Design review of a 77-residue minibinder against a CoxS/CutS-like small subunit

The target was the small subunit of an aerobic-type carbon monoxide dehydrogenase, a CoxS/CutS-like protein; the chain shown may be one domain of it. Proteins of this family carry iron-sulfur clusters held by cysteines. All structures and outcomes here were computed, not measured, so any statement that a substitution helped or hurt binding is a prediction, and whether any of these designs binds in reality is unknown.

Target sequence: MKKLVEIKVNGETHEILIEPWWSLARALREQLGLTGTKISCETGDCGACTVLIDGKAVKSCLFPAMKARGREIMTIEGISSNKKGELHPLQQAFVEHFAVQCGYCTPGMIMTAKALLDENPKPTEEQVKEYLCGNLCRCTGYTKIIEAVLAAADKM

The site combined a greasy surface with a polar rim. On one side lay the loop residues P20 and W21, with K3 on a nearby strand. In the middle were L62, F63 and P64, followed by M66 and K67 on a helix. On the other side the loop C41 to D45 offered exposed backbone and two acidic side chains, E42 and D45.

Starting binder sequence: GEEEERRGMERYVRRKLRRRKSPRNALILIENYRDFARDYFSEKNFRRILKFFLRMRKKYRRLLREELEREYLKHHQ

Modelled complex:
Amino acid sequence: MKKLVEIKVNGETHEILIEPWWSLARALREQLGLTGTKISCETGDCGACTVLIDGKAVKSCLFPAMKARGREIMTIEGISSNKKGELHPLQQAFVEHFAVQCGYCTPGMIMTAKALLDENPKPTEEQVKEYLCGNLCRCTGYTKIIEAVLAAADKM
Amino acid sequence: GEEEERRGMERYVRRKLRRRKSPRNALILIENYRDFARDYFSEKNFRRILKFFLRMRKKYRRLLREELEREYLKHHQ
Repeated sequence: MKKLVEIKVNGETHEILIEPWWSLARALREQLGLTGTKISCETGDCGACTVLIDGKAVKSCLFPAMKARGREIMTIEGISSNKKGELHPLQQAFVEHFAVQCGYCTPGMIMTAKALLDENPKPTEEQVKEYLCGNLCRCTGYTKIIEAVLAAADKM
Repeated sequence: GEEEERRGMERYVRRKLRRRKSPRNALILIENYRDFARDYFSEKNFRRILKFFLRMRKKYRRLLREELEREYLKHHQ
């Protein structure tokens, strides 16, 4: 039986109609049309579904949608909501460093990196590698992604 | 009702766990759904599904330990 639930995503409150066991990833995509959150493995292995919940990187395919009630959810669509018409430094760096090819892993990588940089504004290369190890990219090389994150950190 | 929702959640989590997962990610799934179930279900139905979560957690904690031991041996032998 579906339940009417309120969640706050990218600064706005939304009503969604879900089964109690639906994952957050499914709710974001199917009920809110926020398709920047990608679903691939659904096992947590790839990290493509990574969003921020209260500023922490969470694999949304492993997270019950109803558990997100009362929390602040940010998806890639909301990463630059406080600066109109401009890309977030992470988005800019990914483009500038050619860290995007097919783009499927990119939203999850950026959200993971944002959580890292919010917590540690000047990470070492090793800290970036350790933080990103939970996100898989089959199309883009990790070297370019790491360089993009470090470059974004220098500009923030 | 709530009993049917409990069975539905258990089936969902069991199906997700049957897919090949790293033990760490399986434990994250188990923890997240257990925490949600604690707040969502009555005490009776939570106690029922808690038994399931505890069995699964024990299984995947063992699998995680085995995985970490293999990685240690791989890098230190």

The starting binder met this surface with two helices and the loop between them. On helix 1, E5 paired with target K3 and touched P20, M9 and Y12 lay against W21, and K16 and R19 formed salt bridges with E42. In the loop, K21 reached the backbone of E42 and T43. On helix 2, N25 bonded to the backbone of G44 and to D45, I28 and L29 covered L62, N32 bonded to the backbone of L62, Y33 bonded to the backbone of W21, and F36 and Y40 covered P20 and M66. This was the first working design.

The first mutant carried L29T, and the predicted binding verdict was strongly unfavorable. L29 sat on helix 2 with its side chain against target L62. With threonine there, the model no longer gave a placement of the binder that could be trusted, so no new contacts can be described. A likely reason is that threonine is smaller and more polar than leucine, and so a poorer partner for a leucine. The working design was unchanged.

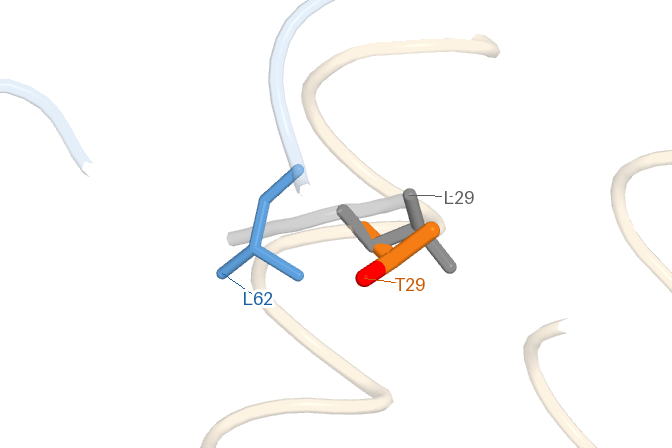
Close-up of L29T, with the old side chain in gray, the new one in orange and target residue L62 in blue. Dashes in these pictures mark polar contacts in a single prediction; the discussion ignores those that don't recur across predictions.

The next mutant combined Y12K on helix 1 with Y33L on helix 2: a probable impairment on the target, and a large one by prediction. Both tyrosines had lain against W21, and Y33 had also bonded to the backbone of W21 and touched P64. The modelled complex lost its dependable placement. The pair removed two aromatic rings from around a tryptophan, which may be why, but the result cannot be assigned to either substitution alone. The working design stood.

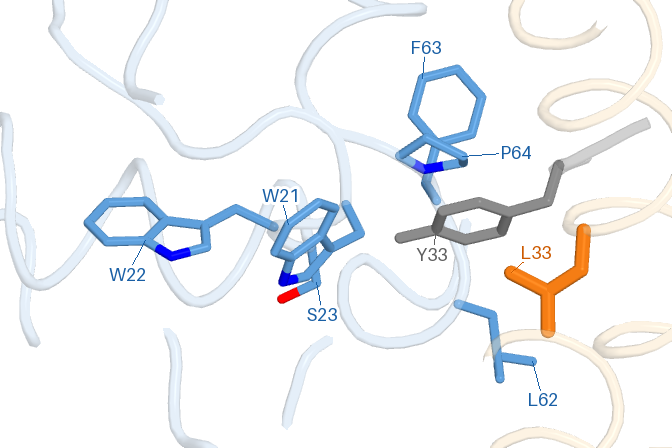
Close-up of Y33L, with target residues W21, W22, S23, L62, F63 and P64.

The third mutant tested R19Q on helix 1, and with it in place predicted binding was about the same as for the working design. R19 had formed a salt bridge with E42 and bonded to the backbone of C41. Q19 made only slight contact with E42 and T43. The arginine's polar contacts looked substantial, yet their loss cost nothing visible; perhaps K16, which also paired with E42, was enough on this side. The substitution was not kept.

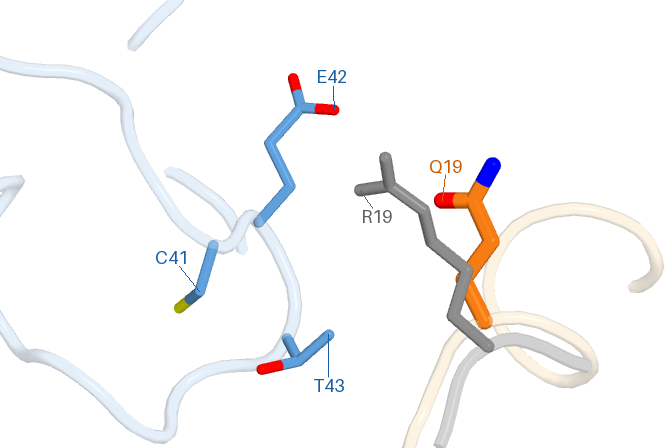
Close-up of R19Q, with target residues C41, E42 and T43.

Then came F36T on helix 2, and computationally the mutant bound favorably compared with the working design, a plain improvement. F36 had covered P20, P64, M66 and K67. T36 kept only P64 and M66. Elsewhere, D35 now formed a salt bridge with K67, and Y40 came to rest on K3. The smaller side chain may have left K67 free to meet the neighboring acid, a charge pairing that would offset the lost greasy contact. F36T was carried forward, and every later mutant contained T36 unless that position was itself changed.

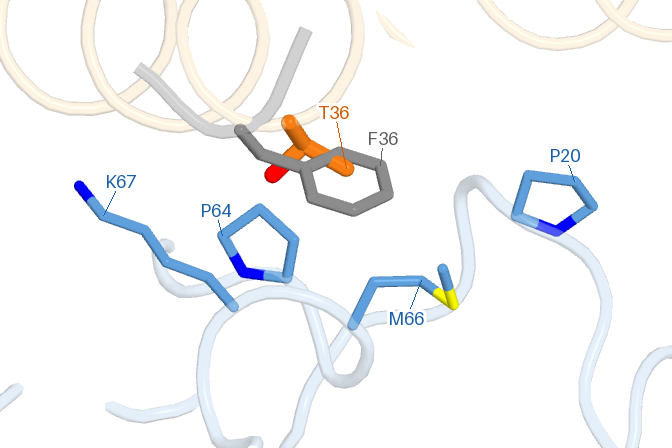
Close-up of F36T, with target residues P20, P64, M66 and K67.

The next mutant paired R19G on helix 1 with N32A on helix 2, and owing to the two together the complex was predicted to weaken, by a plain margin. R19 had held a salt bridge with E42, and G19 had no lasting contact with the target. N32 had bonded to the backbone of L62 and to K67 while touching P64 and K67; A32 kept only P64. The double change stripped polar contacts from both helices, which probably explains the loss, though the shares of the two are not known. The working design stayed.

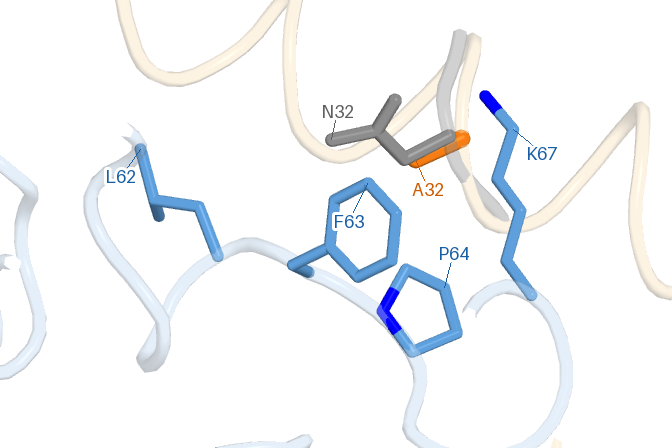
Close-up of N32A, with target residues L62, F63, P64 and K67.

T36L returned to the position that had just changed, and within the binding region it had a neutral influence on predicted binding. Leucine touched the same two target residues as threonine, P64 and M66, while M9 on helix 1 lost its contact with P20. A greasier side chain with no new partners would be expected to add little. Threonine was retained.

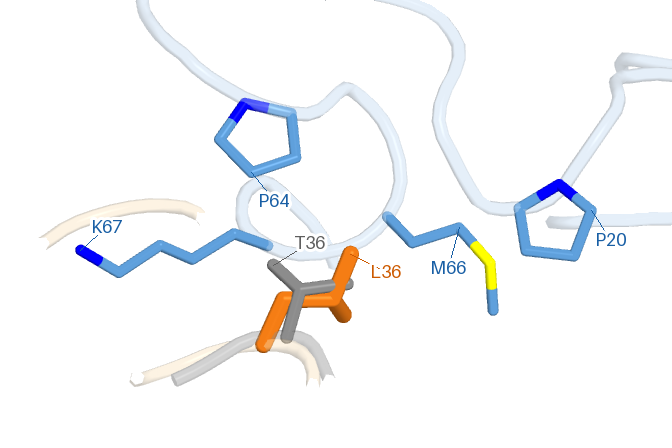
Close-up of T36L, with target residues P20, P64, M66 and K67.

With E5Y on helix 1 and N32V on helix 2 combined, the predicted binding verdict was strongly unfavorable. E5 had been resting on P20, and N32 again supplied its bonds to the backbone of L62 and to K67. The model gave no reliable placement for the double mutant. Valine cannot form the side-chain hydrogen bonds of asparagine, and tyrosine is far bulkier than glutamate, so either change could have contributed; the pair does not separate them. Neither was kept.

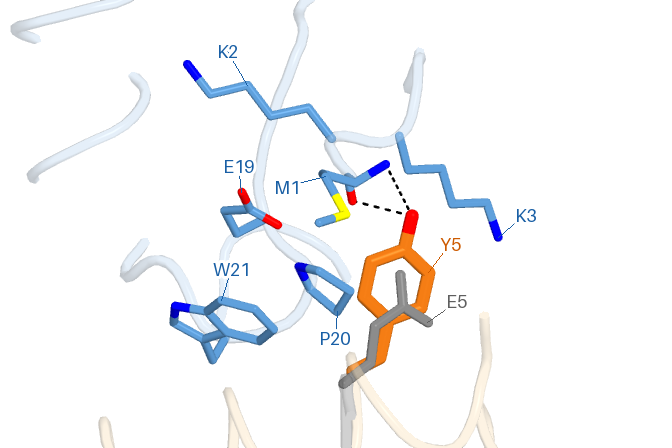
Close-up of E5Y, with target residues M1, K2, K3, E19, P20 and W21.

N25K, at the start of helix 2, was a probable impairment on the target, again a large one by prediction. N25 had bonded to the backbone of G44 and to D45, and had touched G44 and L62. With lysine the position of the binder could no longer be modelled with confidence. Lysine could in principle pair with D45, but it is longer than asparagine and carries a charge, and the spot may be too tight for it. Asparagine stayed.

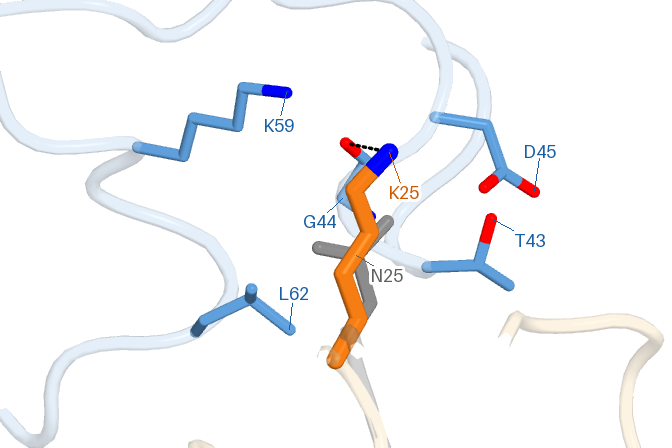
Close-up of N25K, with target residues T43, G44, D45, K59 and L62.

The next mutant carried E5D on helix 1 and R20M in the loop, and with both in place predicted binding was much stronger than for the working design. D5 still touched P20 and gained a hydrogen bond to the backbone of M1, though it sat near the like-charged E19. R20 had bonded to the backbone of E42 and touched T43; M20 kept only the contact with T43. K16 meanwhile exchanged its salt bridge with E42 for hydrogen bonds to the backbone of E42 and C61. The new bonds from D5 and K16 may account for the gain, but the two substitutions were never separated. Both were carried forward.

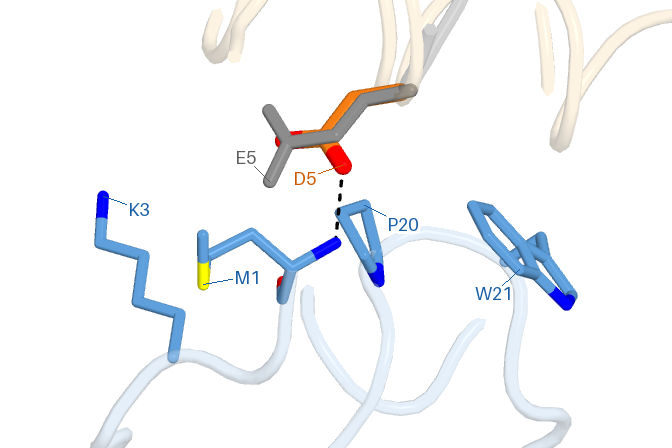
Close-up of E5D, with target residues M1, K3, P20 and W21.

Y40F on helix 2 followed, and computationally the mutant bound comparably to the working design. Both side chains lay against K3, P20 and M66. The only chemical difference is the tyrosine hydroxyl, which had no recorded bond to the target, so its removal would be expected to matter little. Tyrosine was left in place.

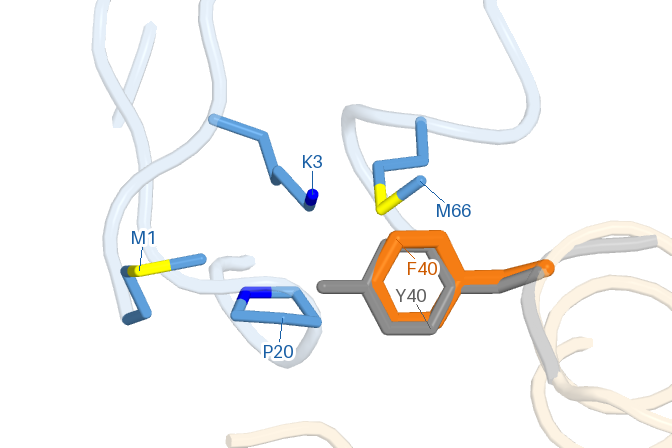
Close-up of Y40F, with target residues K1's neighbors M1 and K3, together with P20 and M66.

Owing to K16E on helix 1, the complex was predicted to weaken plainly. K16 had bonded to the backbone of both E42 and C61, while E16 made only slight contact with E42. The likeliest reason is charge: the substitution set an acid beside the target's own acid. Lysine was retained.

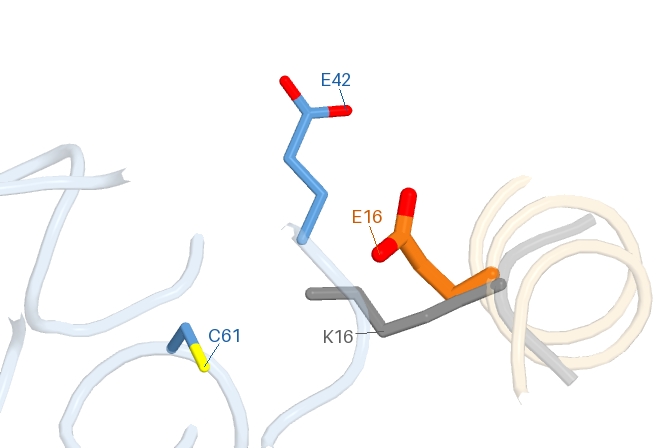
Close-up of K16E, with target residues E42 and C61.

N32W on helix 2 had a neutral influence on predicted binding within the binding region. The asparagine's bonds to the backbone of L62 and to K67 disappeared, but tryptophan spread over V58, L62, F63, P64 and K67. Broad aromatic contact seems to have made up for the lost polar bonds without exceeding them. The working design did not change.

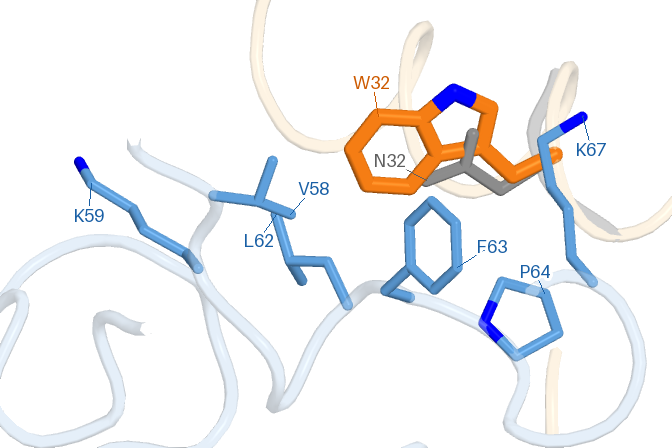
Close-up of N32W, with target residues V58, K59, L62, F63, P64 and K67.

For K16W on helix 1 together with Y33A on helix 2, the predicted binding verdict was strongly unfavorable. K16 had held the backbone of E42 and C61, and Y33 had bonded to the backbone of W21 while covering W21 and P64. The mutant had no modelled placement worth interpreting. Losing a lysine's polar bonds and a tyrosine's ring at once is a plausible cause, but the two cannot be told apart. Both original residues stayed.

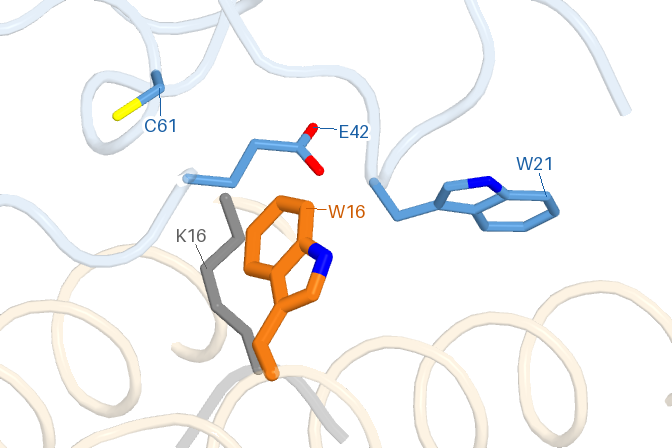
Close-up of K16W, with target residues W21, E42 and C61.

D39E on helix 2 was a probable wash on the target. D39 had only brushed against R69, whereas the longer glutamate formed a salt bridge with it. The added charge pairing brought no predicted gain, and the contacts do not say why; a salt bridge at the edge of an interface may simply be worth little. Aspartate was kept.

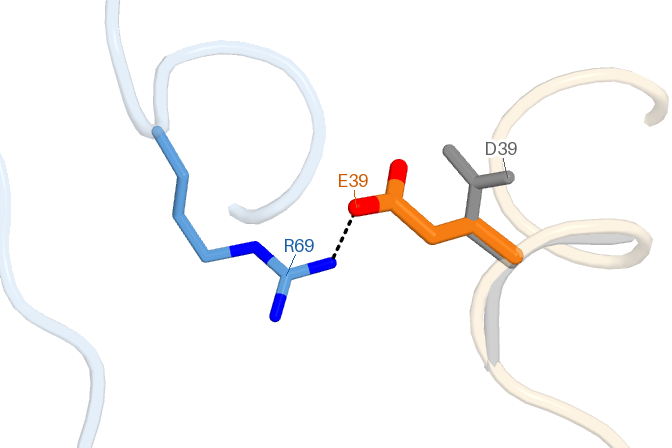
Close-up of D39E, with target residue R69.

The next mutant changed two neighbors in the loop, M20G and K21S, and with them in place predicted binding was plainly weaker than for the working design. M20 had lain on T43, and G20 barely reached T43 and D45. K21 had only grazed D45, while S21 bonded to the backbone of T43 and touched it. K16 regained a salt bridge with E42, but R19 lost its bond to the backbone of C41 and N25 its bond to the backbone of T43. The loss of methionine's bulk and of those two bonds may have outweighed the gains, with the two substitutions inseparable. Neither was adopted.

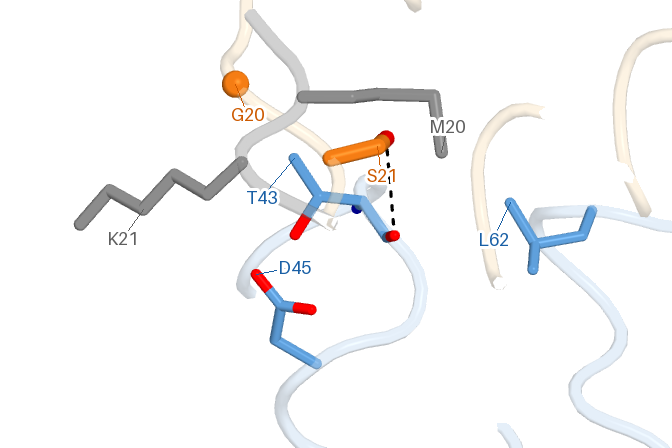
Close-up of M20G and K21S, with target residues T43, D45 and L62.

N25R revisited the start of helix 2, and computationally the mutant bound unfavorably compared with the working design, by a plain margin. N25 had bonded to the backbone of T43 and G44 and to D45, and had touched L62. R25 kept the backbone of G44 and formed a salt bridge with D45, but lost the T43 and L62 contacts and came close to the positively charged K59. That like charge, along with the lost contacts, probably cost more than the salt bridge returned. Asparagine stayed.

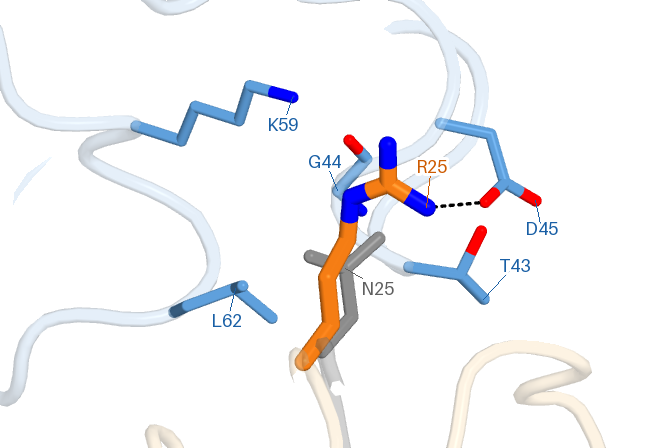
Close-up of N25R, with target residues T43, G44, D45, K59 and L62.

With S22R in the loop and L29F on helix 2, the complex was predicted to stay intact as before. Residue 22 only grazed D45 in either form, and F29 covered L62 just as L29 had. Phenylalanine is another large greasy side chain, which fits its being tolerated here. The working design stood.

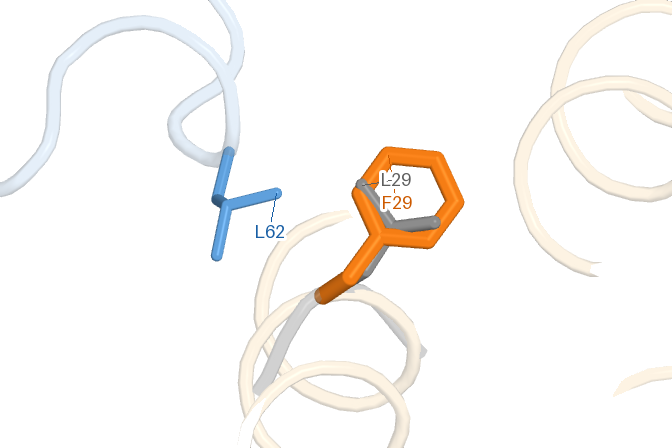
Close-up of L29F, with target residue L62.

D39W, on helix 2, had a neutral influence on predicted binding. In place of the aspartate's faint contact with R69, tryptophan lay against both M66 and R69. More contact again gave no predicted advantage, and the contacts alone do not explain why. Aspartate remained.

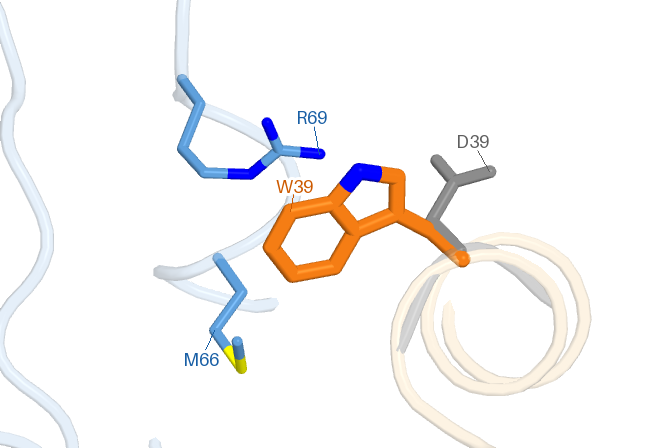
Close-up of D39W, with target residues M66 and R69.

The last mutant joined Y12R on helix 1 with Y33R on helix 2, and the predicted binding verdict was strongly unfavorable. The two tyrosines had flanked W21, with Y33 also bonded to its backbone and resting on P64. With two arginines the model offered no dependable placement. Replacing two aromatic rings with charged chains at a greasy patch is the probable reason, though the individual effects remain unknown.

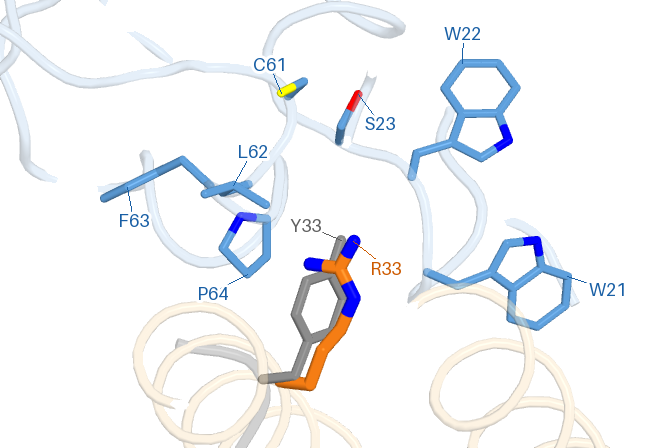
Close-up of Y33R, with target residues W21, W22, S23, C61, L62, F63 and P64.

The best design overall was therefore the starting binder with F36T, E5D and R20M, predicted to bind far better than the start.

Final binder sequence: GEEEDRRGMERYVRRKLRRMKSPRNALILIENYRDTARDYFSEKNFRRILKFFLRMRKKYRRLLREELEREYLKHHQ

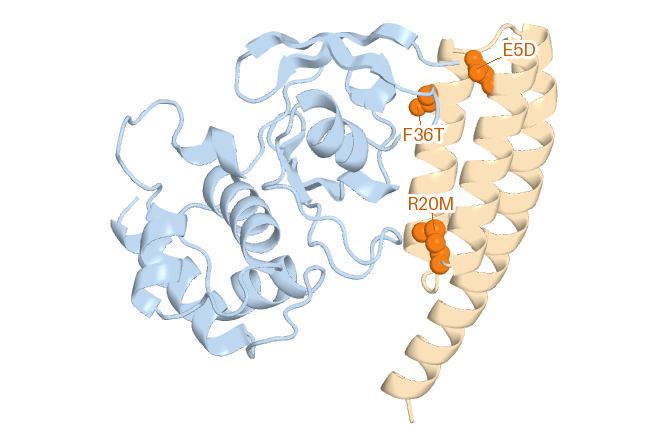
The whole final complex, with the target in pale blue, the binder in pale orange and the side chains that differ from the start as orange spheres.

For this target, the predictions favor a binder that keeps a greasy core and surrounds it with well-placed polar groups. Position 29 needs a large hydrophobic side chain over L62: leucine served, phenylalanine was tolerated alongside S22R, and threonine failed badly. The tyrosines at 12 and 33 appear to belong around W21, since every mutant that replaced Y33 fared far worse, but each carried a second substitution, so neither residue's own share is known.

At the start of helix 2, position 25 favors a compact, uncharged polar side chain such as asparagine, which reaches the exposed backbone at G44 as well as D45. Both long, positively charged replacements were predicted to hurt, even though D45 is acidic. Position 16 favors lysine near E42 and C61, and an acid there should be avoided. R19 is less critical, as glutamine matched it, while its change to glycine was tested only together with N32A. Position 32 can work through asparagine's hydrogen bonds or tryptophan's broad contact; alanine and valine appeared only in weaker double mutants, so small or purely greasy choices there remain doubtful.

At position 36, threonine was predicted to be better than phenylalanine and leucine no better than threonine, so more greasy bulk is not the way to improve that spot. Aspartate at 5 and methionine at 20 came as a favorable pair whose credit cannot be divided. Position 40 needs an aromatic ring as far as was tested, with or without the hydroxyl, and position 39 accepted acid or tryptophan alike. The broader lesson is that extra contacts at the edge, such as those with R69, did not raise predicted binding, whereas disturbing the residues around W21, L62 and the C41 to D45 loop often lowered it.